Antibody variants against an ArsR-type helix-turn-helix protein

The target is an HTH ArsR-type domain-containing protein. The starting antibody Fv meets it along a helical stretch and neighbouring strands, a surface rich in arginine and lysine. All structures and binding outcomes here are computed, not measured.

Target: MSSTESPDLTRMRQSADEAGRLLKALGNPDRLLLLCLLSQGESHVGGLEERLGIGQPTLSQQLGVLRREGLVETRKDGKQVYYRISSPQALAVIQTLYRLYCAEDGQ

Starting design: VH: EVKLVESGGGLVKLGGSLKLSCAASGFTFSRYAMSWVRQTPEKRLELVAAIDDDGSDTYYPDTVKGLFTISRDNAKNTLYLQMSRLKSEDTALYYCTRESDLGLKDLILDYWGQGTSVTVSS VL: DIVLTQSTSSLSASLGDRVTITCRASQDIKGYLSWYQQRPDGTVKLLIYYADNLESGVPSRFSGSGSGTDYSLTITNLEQEDIATYFCQQSGGKYSATFGGGTKLEIK

Predicted starting complex, target first:
Amino acid sequence: MSSTESPDLTRMRQSADEAGRLLKALGNPDRLLLLCLLSQGESHVGGLEERLGIGQPTLSQQLGVLRREGLVETRKDGKQVYYRISSPQALAVIQTLYRLYCAEDGQ
Amino acid sequence: EVKLVESGGGLVKLGGSLKLSCAASGFTFSRYAMSWVRQTPEKRLELVAAIDDDGSDTYYPDTVKGLFTISRDNAKNTLYLQMSRLKSEDTALYYCTRESDLGLKDLILDYWGQGTSVTVSS
Amino acid sequence: DIVLTQSTSSLSASLGDRVTITCRASQDIKGYLSWYQQRPDGTVKLLIYYADNLESGVPSRFSGSGSGTDYSLTITNLEQEDIATYFCQQSGGKYSATFGGGTKLEIK
């Protein structure tokens, strides 16, 4: 059965699907904190653990989710793996959430 | 697109040796850990070897430790499995698989080849 | 070694049904569990990682749940292409990676 949906509605549905996947990936407080720190610069696992206090295995699994969802990317330097935020959309949402929840102190 | 193509399977006698190859394309091979998984005639899946991205670390279950050797050539984008002193229980379909991480930490196998068949005859 | 048990080896269901496939670990695997689909032609695809995270490109009618020793895969609105064998796999690096025995799903 052929679709009669307009091209504009088709693009809206695709965008909604992509945005929904992004929001699901962000819907975890640990992942939000990780992205917030990574928006300030890249870090390896030990640095993130030290600053956030998130223990294993949770830290590694949450970083794995972010990587597999395309929100961060990795590089290897010797035996260290560094993470950095790689999604402009995720960065924009993190910045918006900061404005909504933290910006009332005038910062 | 990620592609993993196994080769080198076939019929081999008890006690014999065989070397399997896996040609990888569609991704930066040297940035991924890799594994071999076999499926027995009873349809059970078993990890038989894993190797990290630069080949410096490997893992084998006790069933094949000392008998199988995993290796990789990152310049040729090729993964290998050397099998020795083959037994009838080594008869299986051997899959080349890609680990989603840079090391052997989690062994999440996100891409699988079609497999190459090994039959060990008495 | 960690043993994964899929207590149901074969399962028959109708199109549109909801099915649940279970996987029990012999010890706490801390959410380090993946689900794979093996189609009749031998093609294997990752569905779920870390117990409940859906792999990109997998239909949303697939979901995973569980913790500790008890895990499950749920398929809703069953479709013809879901004919396959489903395997759980523990994926933690400190433990030997092992697979469950598989659950073959047939559409009647």
């Amino acid at each position: 059965m052929s679709s009669t949906e307009s091209p504009d509605l088709t693009r809206m549905r695709q965008s909604a699907d992509e945005a929904g996947r992004l929001l699901k990936a962000l819907g975890n407080p640990d992942r939000l904190l990780l992205l917030c720190l990574l928006s300030q610069g890249e870090s390896h696992v030990g640095g993130l653990e030290e600053r956030l206090g998130i223990g294993q295995p949770t830290l590694s699994q949450q970083l794995g989710v972010l990587r597999r969802e395309g929100l961060v990317e990795t590089r290897k330097d010797g035996k260290q793996v560094y993470y950095r935020i790689s999604s402009p959309q995720a960065l924009a949402v993190i910045q918006t959430l900061y404005r909504l929840y933290c910006a009332e102190d005038g910062q | 697109e990620v592609k993993l193509v196994e080769s080198g399977g076939g019929l081999v006698k008890l006690g014999g040796s065989l070397k399997l190859s896996c040609a990888a394309s569609g991704f930066t091979f040297s940035r991924y850990a890799m594994s071999w998984v076999r499926q027995t005639p009873e349809k059970r899946l078993e990890l038989v070897a894993a190797i990290d991205d630069d080949g410096s670390d490997t893992y084998y279950p006790d069933t094949v430790k000392g008998l199988f050797t995993i290796s990789r050539d990152n310049a040729k984008n090729t993964l290998y499995l050397q099998m020795s002193r083959l037994k009838s229980e080594d008869t299986a379909l051997y899959y080349c698989t890609r680990e989603s991480d840079l090391g052997l930490k989690d062994l999440i196998l996100d891409y699988w080849g079609q497999g190459t068949s090994v039959t060990v005859s008495s | 070694d960690i043993v994964l048990t899929q207590s149901t080896s074969s399962l028959s269901a109708s199109l549109g049904d909801r099915v649940t496939i279970t996987c029990r670990a012999s010890q706490d695997i801390k959410g380090y569990l993946s689900w794979y689909q093996q189609r009749p032609d031998g093609t294997v695809k990752l569905l779920i990682y870390y117990a409940d995270n859906l792999e990109s490109g997998v239909p949303s009618r697939f979901s995973g749940s569980g913790s500790g020793t008890d895990y499950s895969l749920t398929i809703t609105n069953l479709e013809q292409e879901d004919i396959a064998t489903y395997f759980c796999q523990q994926s933690g690096g400190k433990y030997s990676a092992t697979f469950g025995g598989g659950t073959k799903l047939e559409i009647k």

Residues are numbered sequentially along each chain. Each variant is built on and compared with the running best, initially the starting design.

Do heavy-chain Tyr32 to Thr and light-chain Tyr49 to Leu improve recognition of the target?

Result: No, predicted recognition worsens greatly, with no reliable pose. Heavy-chain Tyr32 (CDR-H1) only grazes target Arg67, but framework Tyr49 lies against target Val65 and Arg68 and hydrogen-bonds to Glu69. Leucine lacks that ring and hydroxyl, perhaps the greater loss.

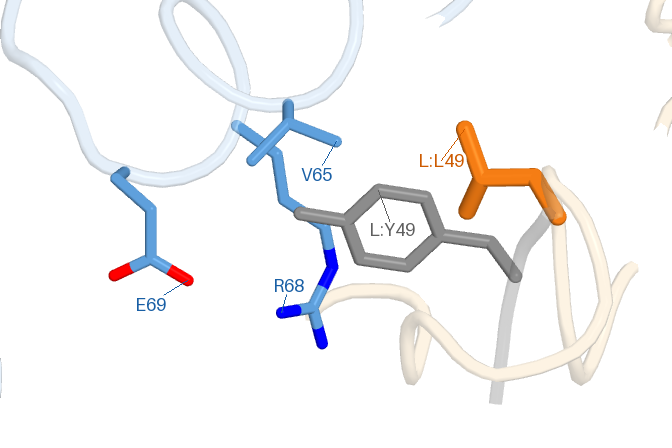
Light-chain Tyr49 to Leu, old side chain gray and new orange, with target Val65, Arg68 and Glu69 in blue. Throughout, dashed lines are the polar contacts of just the one model drawn; only those that persist from model to model count as bonds in the text.

Would you keep or drop the variant with heavy-chain Ser56 to Met and Ser100 to Asn?

Result: Either way; predicted binding hardly shifts, so the running best stays. Position 56 (CDR-H2) loses its hydrogen bond to target Lys79, and position 100 (CDR-H3) those to Arg67 and Arg68. New packing of heavy-chain Ile108 against target Arg68 may compensate.

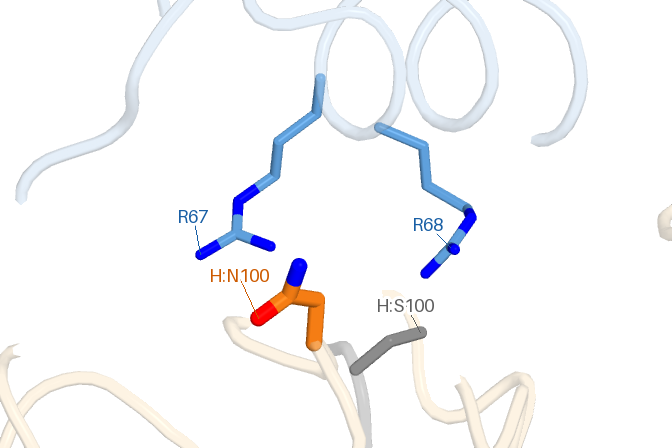
Heavy-chain Ser100 to Asn, with target Arg67 and Arg68.

Assume light-chain Tyr32 to Ile and Tyr49 to Lys are introduced. Is binding predicted to drop?

Result: Yes, steeply, leaving no dependable pose. Tyr32 (CDR-L1) rests on target Pro57 and Gln61. Both changes remove a packing ring, and lysine would bring positive charge near target Arg68.

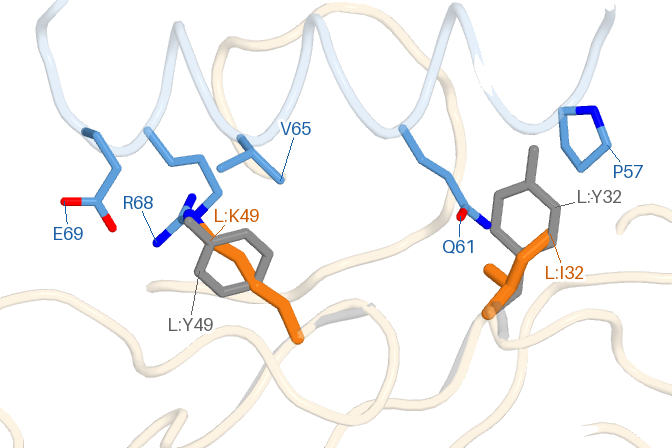
Light-chain Tyr32 to Ile and Tyr49 to Lys, overlaid on the earlier pose, with target Pro57, Gln61, Val65, Arg68 and Glu69.

Is the variant with heavy-chain Asp53 to Ile and light-chain Tyr32 to Phe a weaker or stronger partner?

Result: Far weaker, the model suggests, and its placement is uncertain. Phenylalanine keeps the ring, whereas isoleucine cannot replace the salt bridge from Asp53 (CDR-H2) to target Lys76. The lost charge is a plausible but unisolated cause.

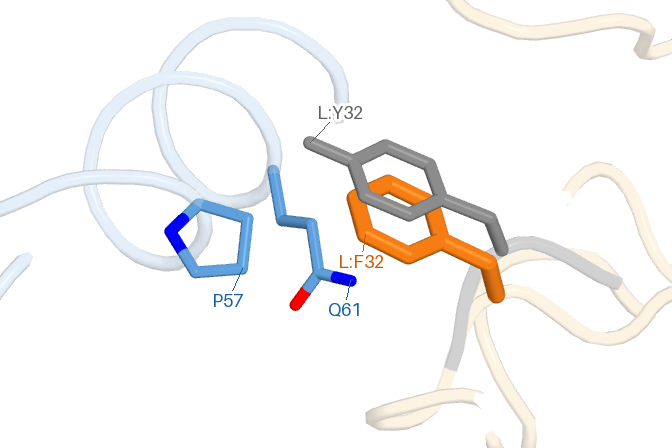
Light-chain Tyr32 to Phe, with target Pro57 and Gln61.

Would swapping the running best for heavy-chain Ser56 to Asn with light-chain Tyr32 to Val improve our hit?

Result: No, a large predicted setback, without a settled pose. Methionine at heavy-chain 56 was tolerated, so suspicion falls on valine, probably too small to cover target Pro57 and Gln61.

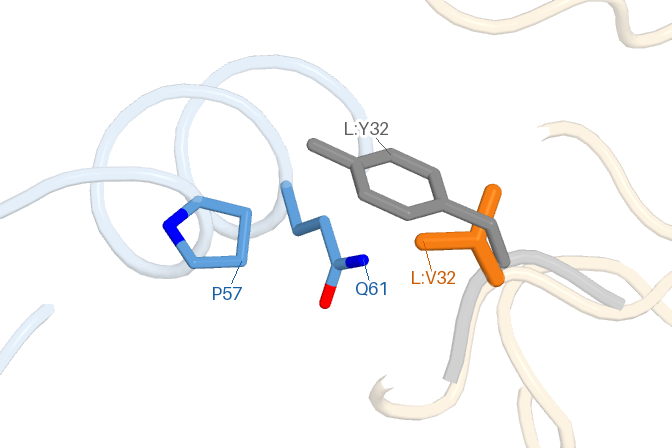
Light-chain Tyr32 to Val, overlaid on the earlier pose, with target Pro57 and Gln61.

Do light-chain Asn53 to Asp and Leu54 to Arg improve recognition?

Result: No, predicted recognition is much worse, with no trustworthy pose. These CDR-L2 residues only brush target Val65 and Glu69, respectively, so lost contacts explain little. Arginine may be repelled by nearby target Lys24 and Arg31.

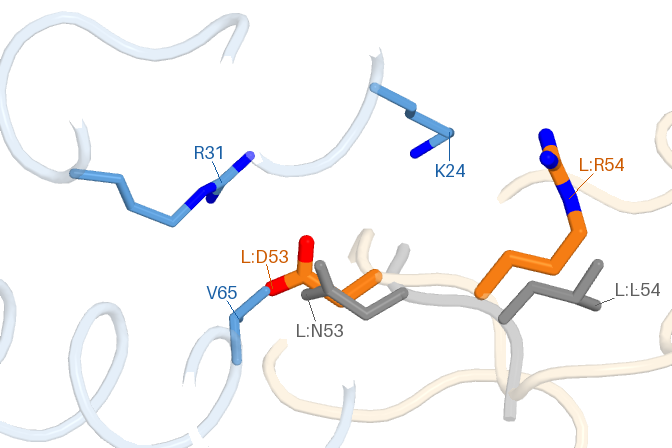
Light-chain Asn53 to Asp and Leu54 to Arg, with target Lys24, Arg31 and Val65.

Would you keep or drop light-chain Tyr49 to His with Asn53 to His?

Result: Drop it; predicted binding suffers badly and no clear pose emerges. Histidine is shorter and more polar than Tyr49, so it may neither cover target Val65 nor reach Glu69.

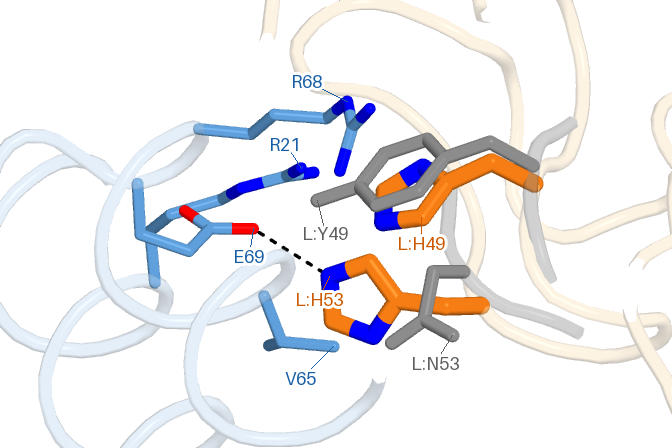
Light-chain Tyr49 to His and Asn53 to His, with target Arg21, Val65, Arg68 and Glu69.

Assume light-chain Tyr32 to His and Leu54 to Asn are introduced. Is binding predicted to drop?

Result: Yes, sharply, and the pose is unresolved. Leu54 makes little contact, so the likelier cost is a smaller, more polar ring against target Pro57 and Gln61.

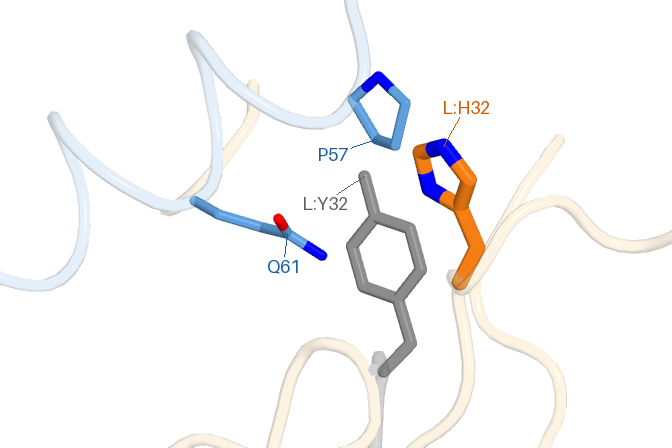
Light-chain Tyr32 to His, with target Pro57 and Gln61.

Is the variant with light-chain Gly31 to Ser and Tyr50 to Leu a weaker or stronger partner?

Result: Weaker, by prediction, with no convincing pose. Tyr50 (CDR-L2) lies across target Gln61, Gly64 and Val65, where glycine leaves room for a flat ring that leucine may mimic poorly. Gly31 (CDR-L1) only skims target Gln61.

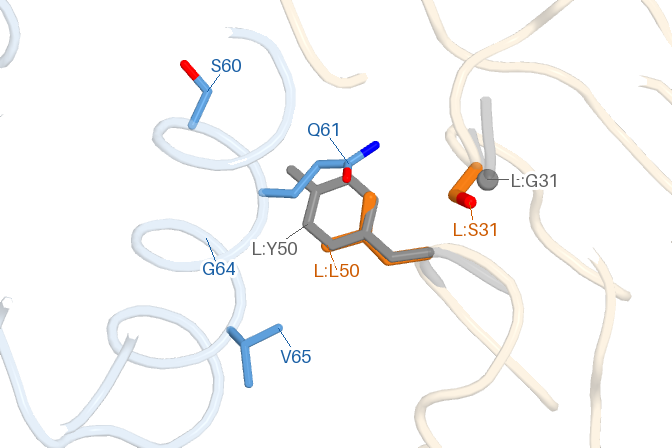
Light-chain Gly31 to Ser and Tyr50 to Leu, with target Ser60, Gln61, Gly64 and Val65.

Would swapping in heavy-chain Asp54 to Ile and Asp110 to Leu improve our hit?

Result: No, a severe predicted setback, lacking a reliable pose. Asp54 (CDR-H2) forms a salt bridge with target Lys79, and Asp110 (CDR-H3) with Arg68. Hydrophobic replacements cannot balance those charges.

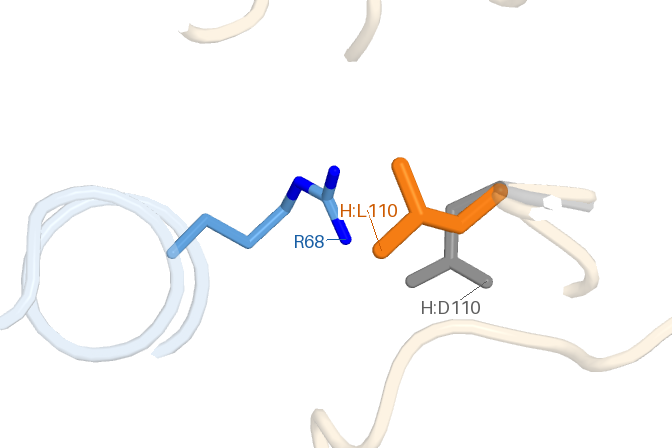
Heavy-chain Asp110 to Leu, overlaid on the earlier pose, with target Arg68.

Do heavy-chain Lys105 to Asp and light-chain Lys30 to Gly improve recognition?

Result: No, predicted recognition falls greatly, and docking is uncertain. Lys105 (CDR-H3) hydrogen-bonds to target Ser60. Lys30 (CDR-L1) leans on target Pro57, and its backbone bonds to Gln61. Shorter residues probably forfeit the side-chain contacts.

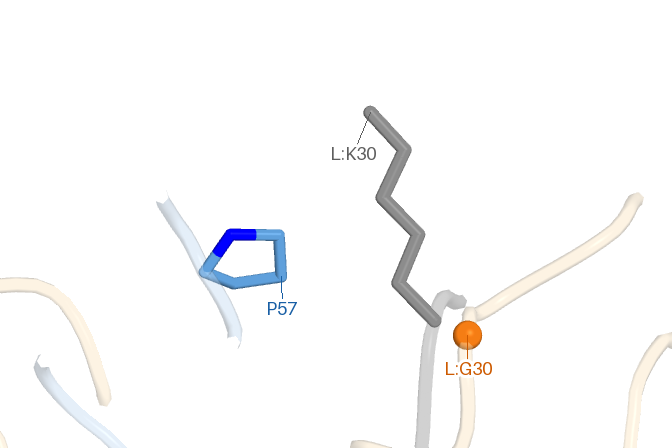
Light-chain Lys30 to Gly, overlaid on the earlier pose, with target Pro57.

Would you keep or drop heavy-chain Asp53 to Leu with Lys105 to Leu?

Result: Drop it; predicted binding suffers heavily, with no firm pose. Leucine can supply neither the salt bridge to target Lys76 nor the hydrogen bond to Ser60, and either loss could matter.

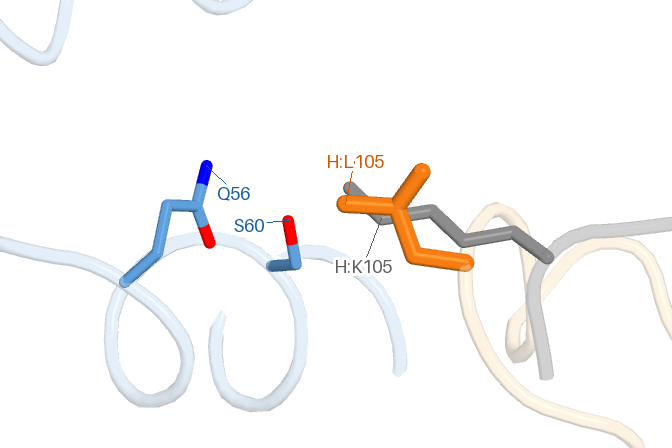
Heavy-chain Lys105 to Leu, overlaid on the earlier pose, with target Gln56 and Ser60.

Assume heavy-chain Leu102 to Ile and light-chain Leu54 to Asp are introduced. Is binding predicted to drop?

Result: No, it is predicted to rise, and this becomes the running best. The pose shifts. Leu102 (CDR-H3) only grazed target Thr74, Lys76 and Val81, whereas isoleucine settles against Gly64 and Arg68. Light-chain Asp54 gains a salt bridge with target Lys24. These gains may outweigh the lost links from heavy-chain Asp53 to target Lys76 and light-chain Tyr49 to target Glu69, though neither change is isolated.

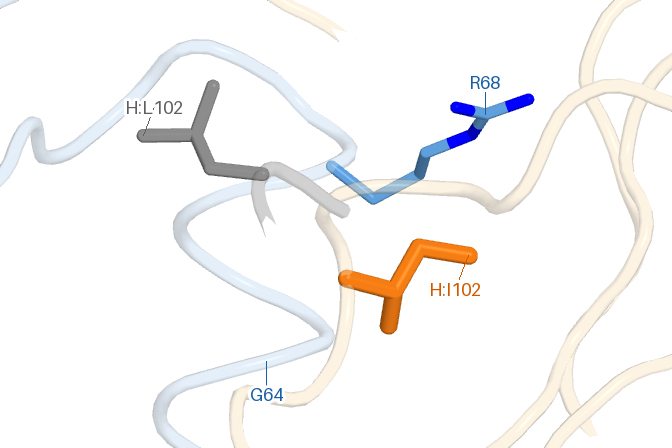
Heavy-chain Leu102 to Ile, the previous binder overlaid on the variant's pose, with target Gly64 and Arg68.

Is the variant with heavy-chain Lys105 to Glu and light-chain Lys94 to Asp a weaker or stronger partner?

Result: Much weaker in the model, with no credible pose. Neither Lys105 nor Lys94 (CDR-L3) steadily touches the target in the running best, so contacts do not explain this.

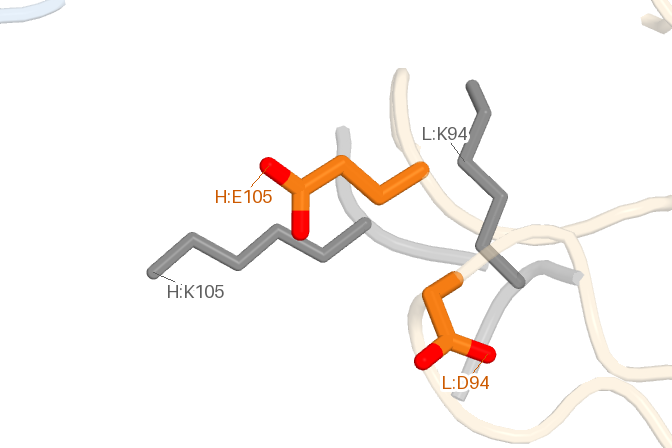
Heavy-chain Lys105 to Glu and light-chain Lys94 to Asp, overlaid on the earlier pose, with no target residue close enough to draw.

Would swapping in heavy-chain Asp101 to Val and Ile102 to Leu improve our hit?

Result: No, a predicted setback. Valine at 101 (CDR-H3) still lies against target Arg67, but the backbone hydrogen bond disappears, as does the complementary charge. Leu102 only brushes Arg67, giving up isoleucine's packing on target Gly64 and Arg68.

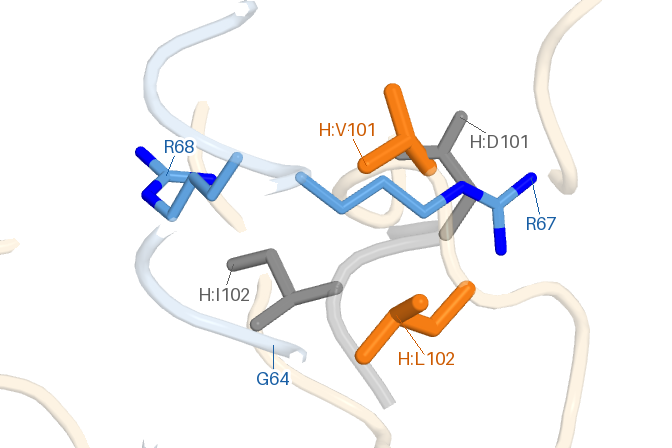
Heavy-chain Asp101 to Val and Ile102 to Leu, with target Gly64, Arg67 and Arg68.

Do heavy-chain Glu99 to Gly and light-chain Tyr32 to Trp improve recognition?

Result: Yes, predicted recognition improves, giving a new running best. Tryptophan's broader ring covers target Ser60 as well as Pro57 and Gln61. Position 99 (CDR-H3) makes no steady contact before or after, but glycine may let the loop rearrange, so credit cannot be assigned. In the shifted pose, heavy-chain Asp53 regains target Lys76, while heavy-chain Asp106 pairs with target Arg67 and Ile102 packs against it.

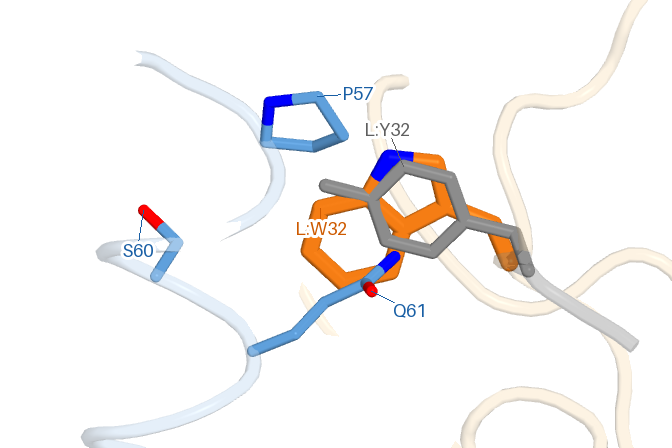
Light-chain Tyr32 to Trp, with target Pro57, Ser60 and Gln61.

Would you keep or drop heavy-chain Gly103 to Tyr with Asp110 to Tyr?

Result: Drop it; predicted binding suffers greatly. Tyr103 (CDR-H3) adds packing on target Lys76 and Val81, but Tyr110 merely rests on Arg68 where aspartate formed a salt bridge. Heavy-chain Arg98 also approaches that arginine, so unbalanced positive charge may be responsible.

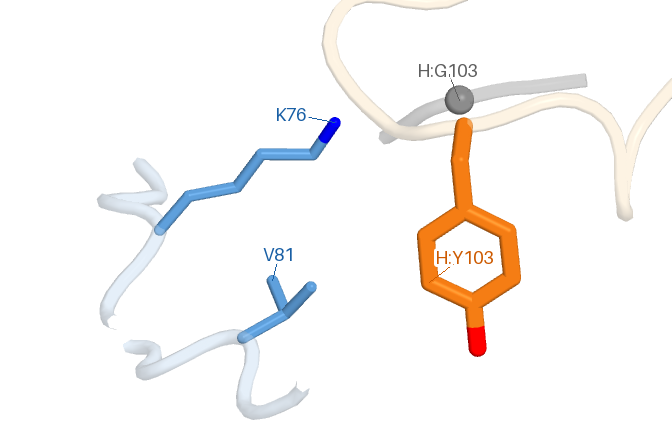
Heavy-chain Gly103 to Tyr, with target Lys76 and Val81.

Assume heavy-chain Ile102 to Tyr and light-chain Asp54 to Lys are introduced. Is binding predicted to drop?

Result: Yes, it is predicted to drop. Tyrosine extends the packing from target Arg67 to Val81 and Tyr83. Lysine, however, loses the salt bridge to target Lys24 and the backbone hydrogen bond to Arg21, which probably costs more.

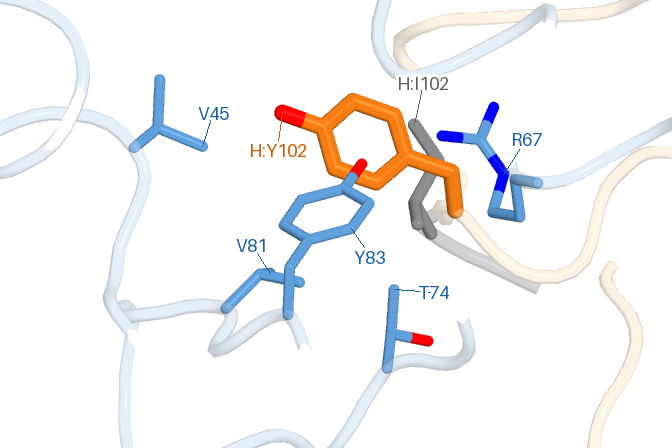
Heavy-chain Ile102 to Tyr, with target Val45, Arg67, Thr74, Val81 and Tyr83.

The overall best carries heavy-chain Glu99 to Gly and Leu102 to Ile, with light-chain Tyr32 to Trp and Leu54 to Asp. Its predicted binding is far better than the start's, with moderate confidence in the interface.

Final design: VH: EVKLVESGGGLVKLGGSLKLSCAASGFTFSRYAMSWVRQTPEKRLELVAAIDDDGSDTYYPDTVKGLFTISRDNAKNTLYLQMSRLKSEDTALYYCTRGSDIGLKDLILDYWGQGTSVTVSS VL: DIVLTQSTSSLSASLGDRVTITCRASQDIKGWLSWYQQRPDGTVKLLIYYADNDESGVPSRFSGSGSGTDYSLTITNLEQEDIATYFCQQSGGKYSATFGGGTKLEIK

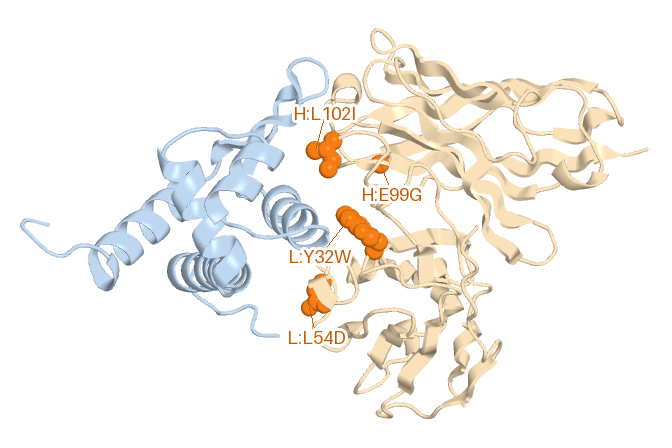
The final complex, target pale blue and binder pale orange, with side chains that differ from the start as orange spheres.

The predictions favor acidic side chains facing the target's positive charges: heavy-chain Asp52 and Asp53 for target Lys76, heavy-chain Asp101 and Asp106 for target Arg67, heavy-chain Asp110 and light-chain Glu55 for target Arg68, and light-chain Asp54 for target Lys24. Heavy-chain Ile102 and Ile108 add hydrophobic packing against target Arg67 and Arg68.

They also favor large aromatics, light-chain Trp32, Tyr49 and Tyr50, along the target helix from Pro57 to Arg68, with light-chain Lys30 beside target Pro57. They argue against shrinking those rings, replacing interface aspartates with hydrophobic residues, or putting positive charge at light-chain 54. Adding acid indiscriminately is not favored either, as replacing heavy-chain Lys105 with Asp or Glu accompanies large predicted losses. Because every variant pairs its changes, these preferences remain inferences.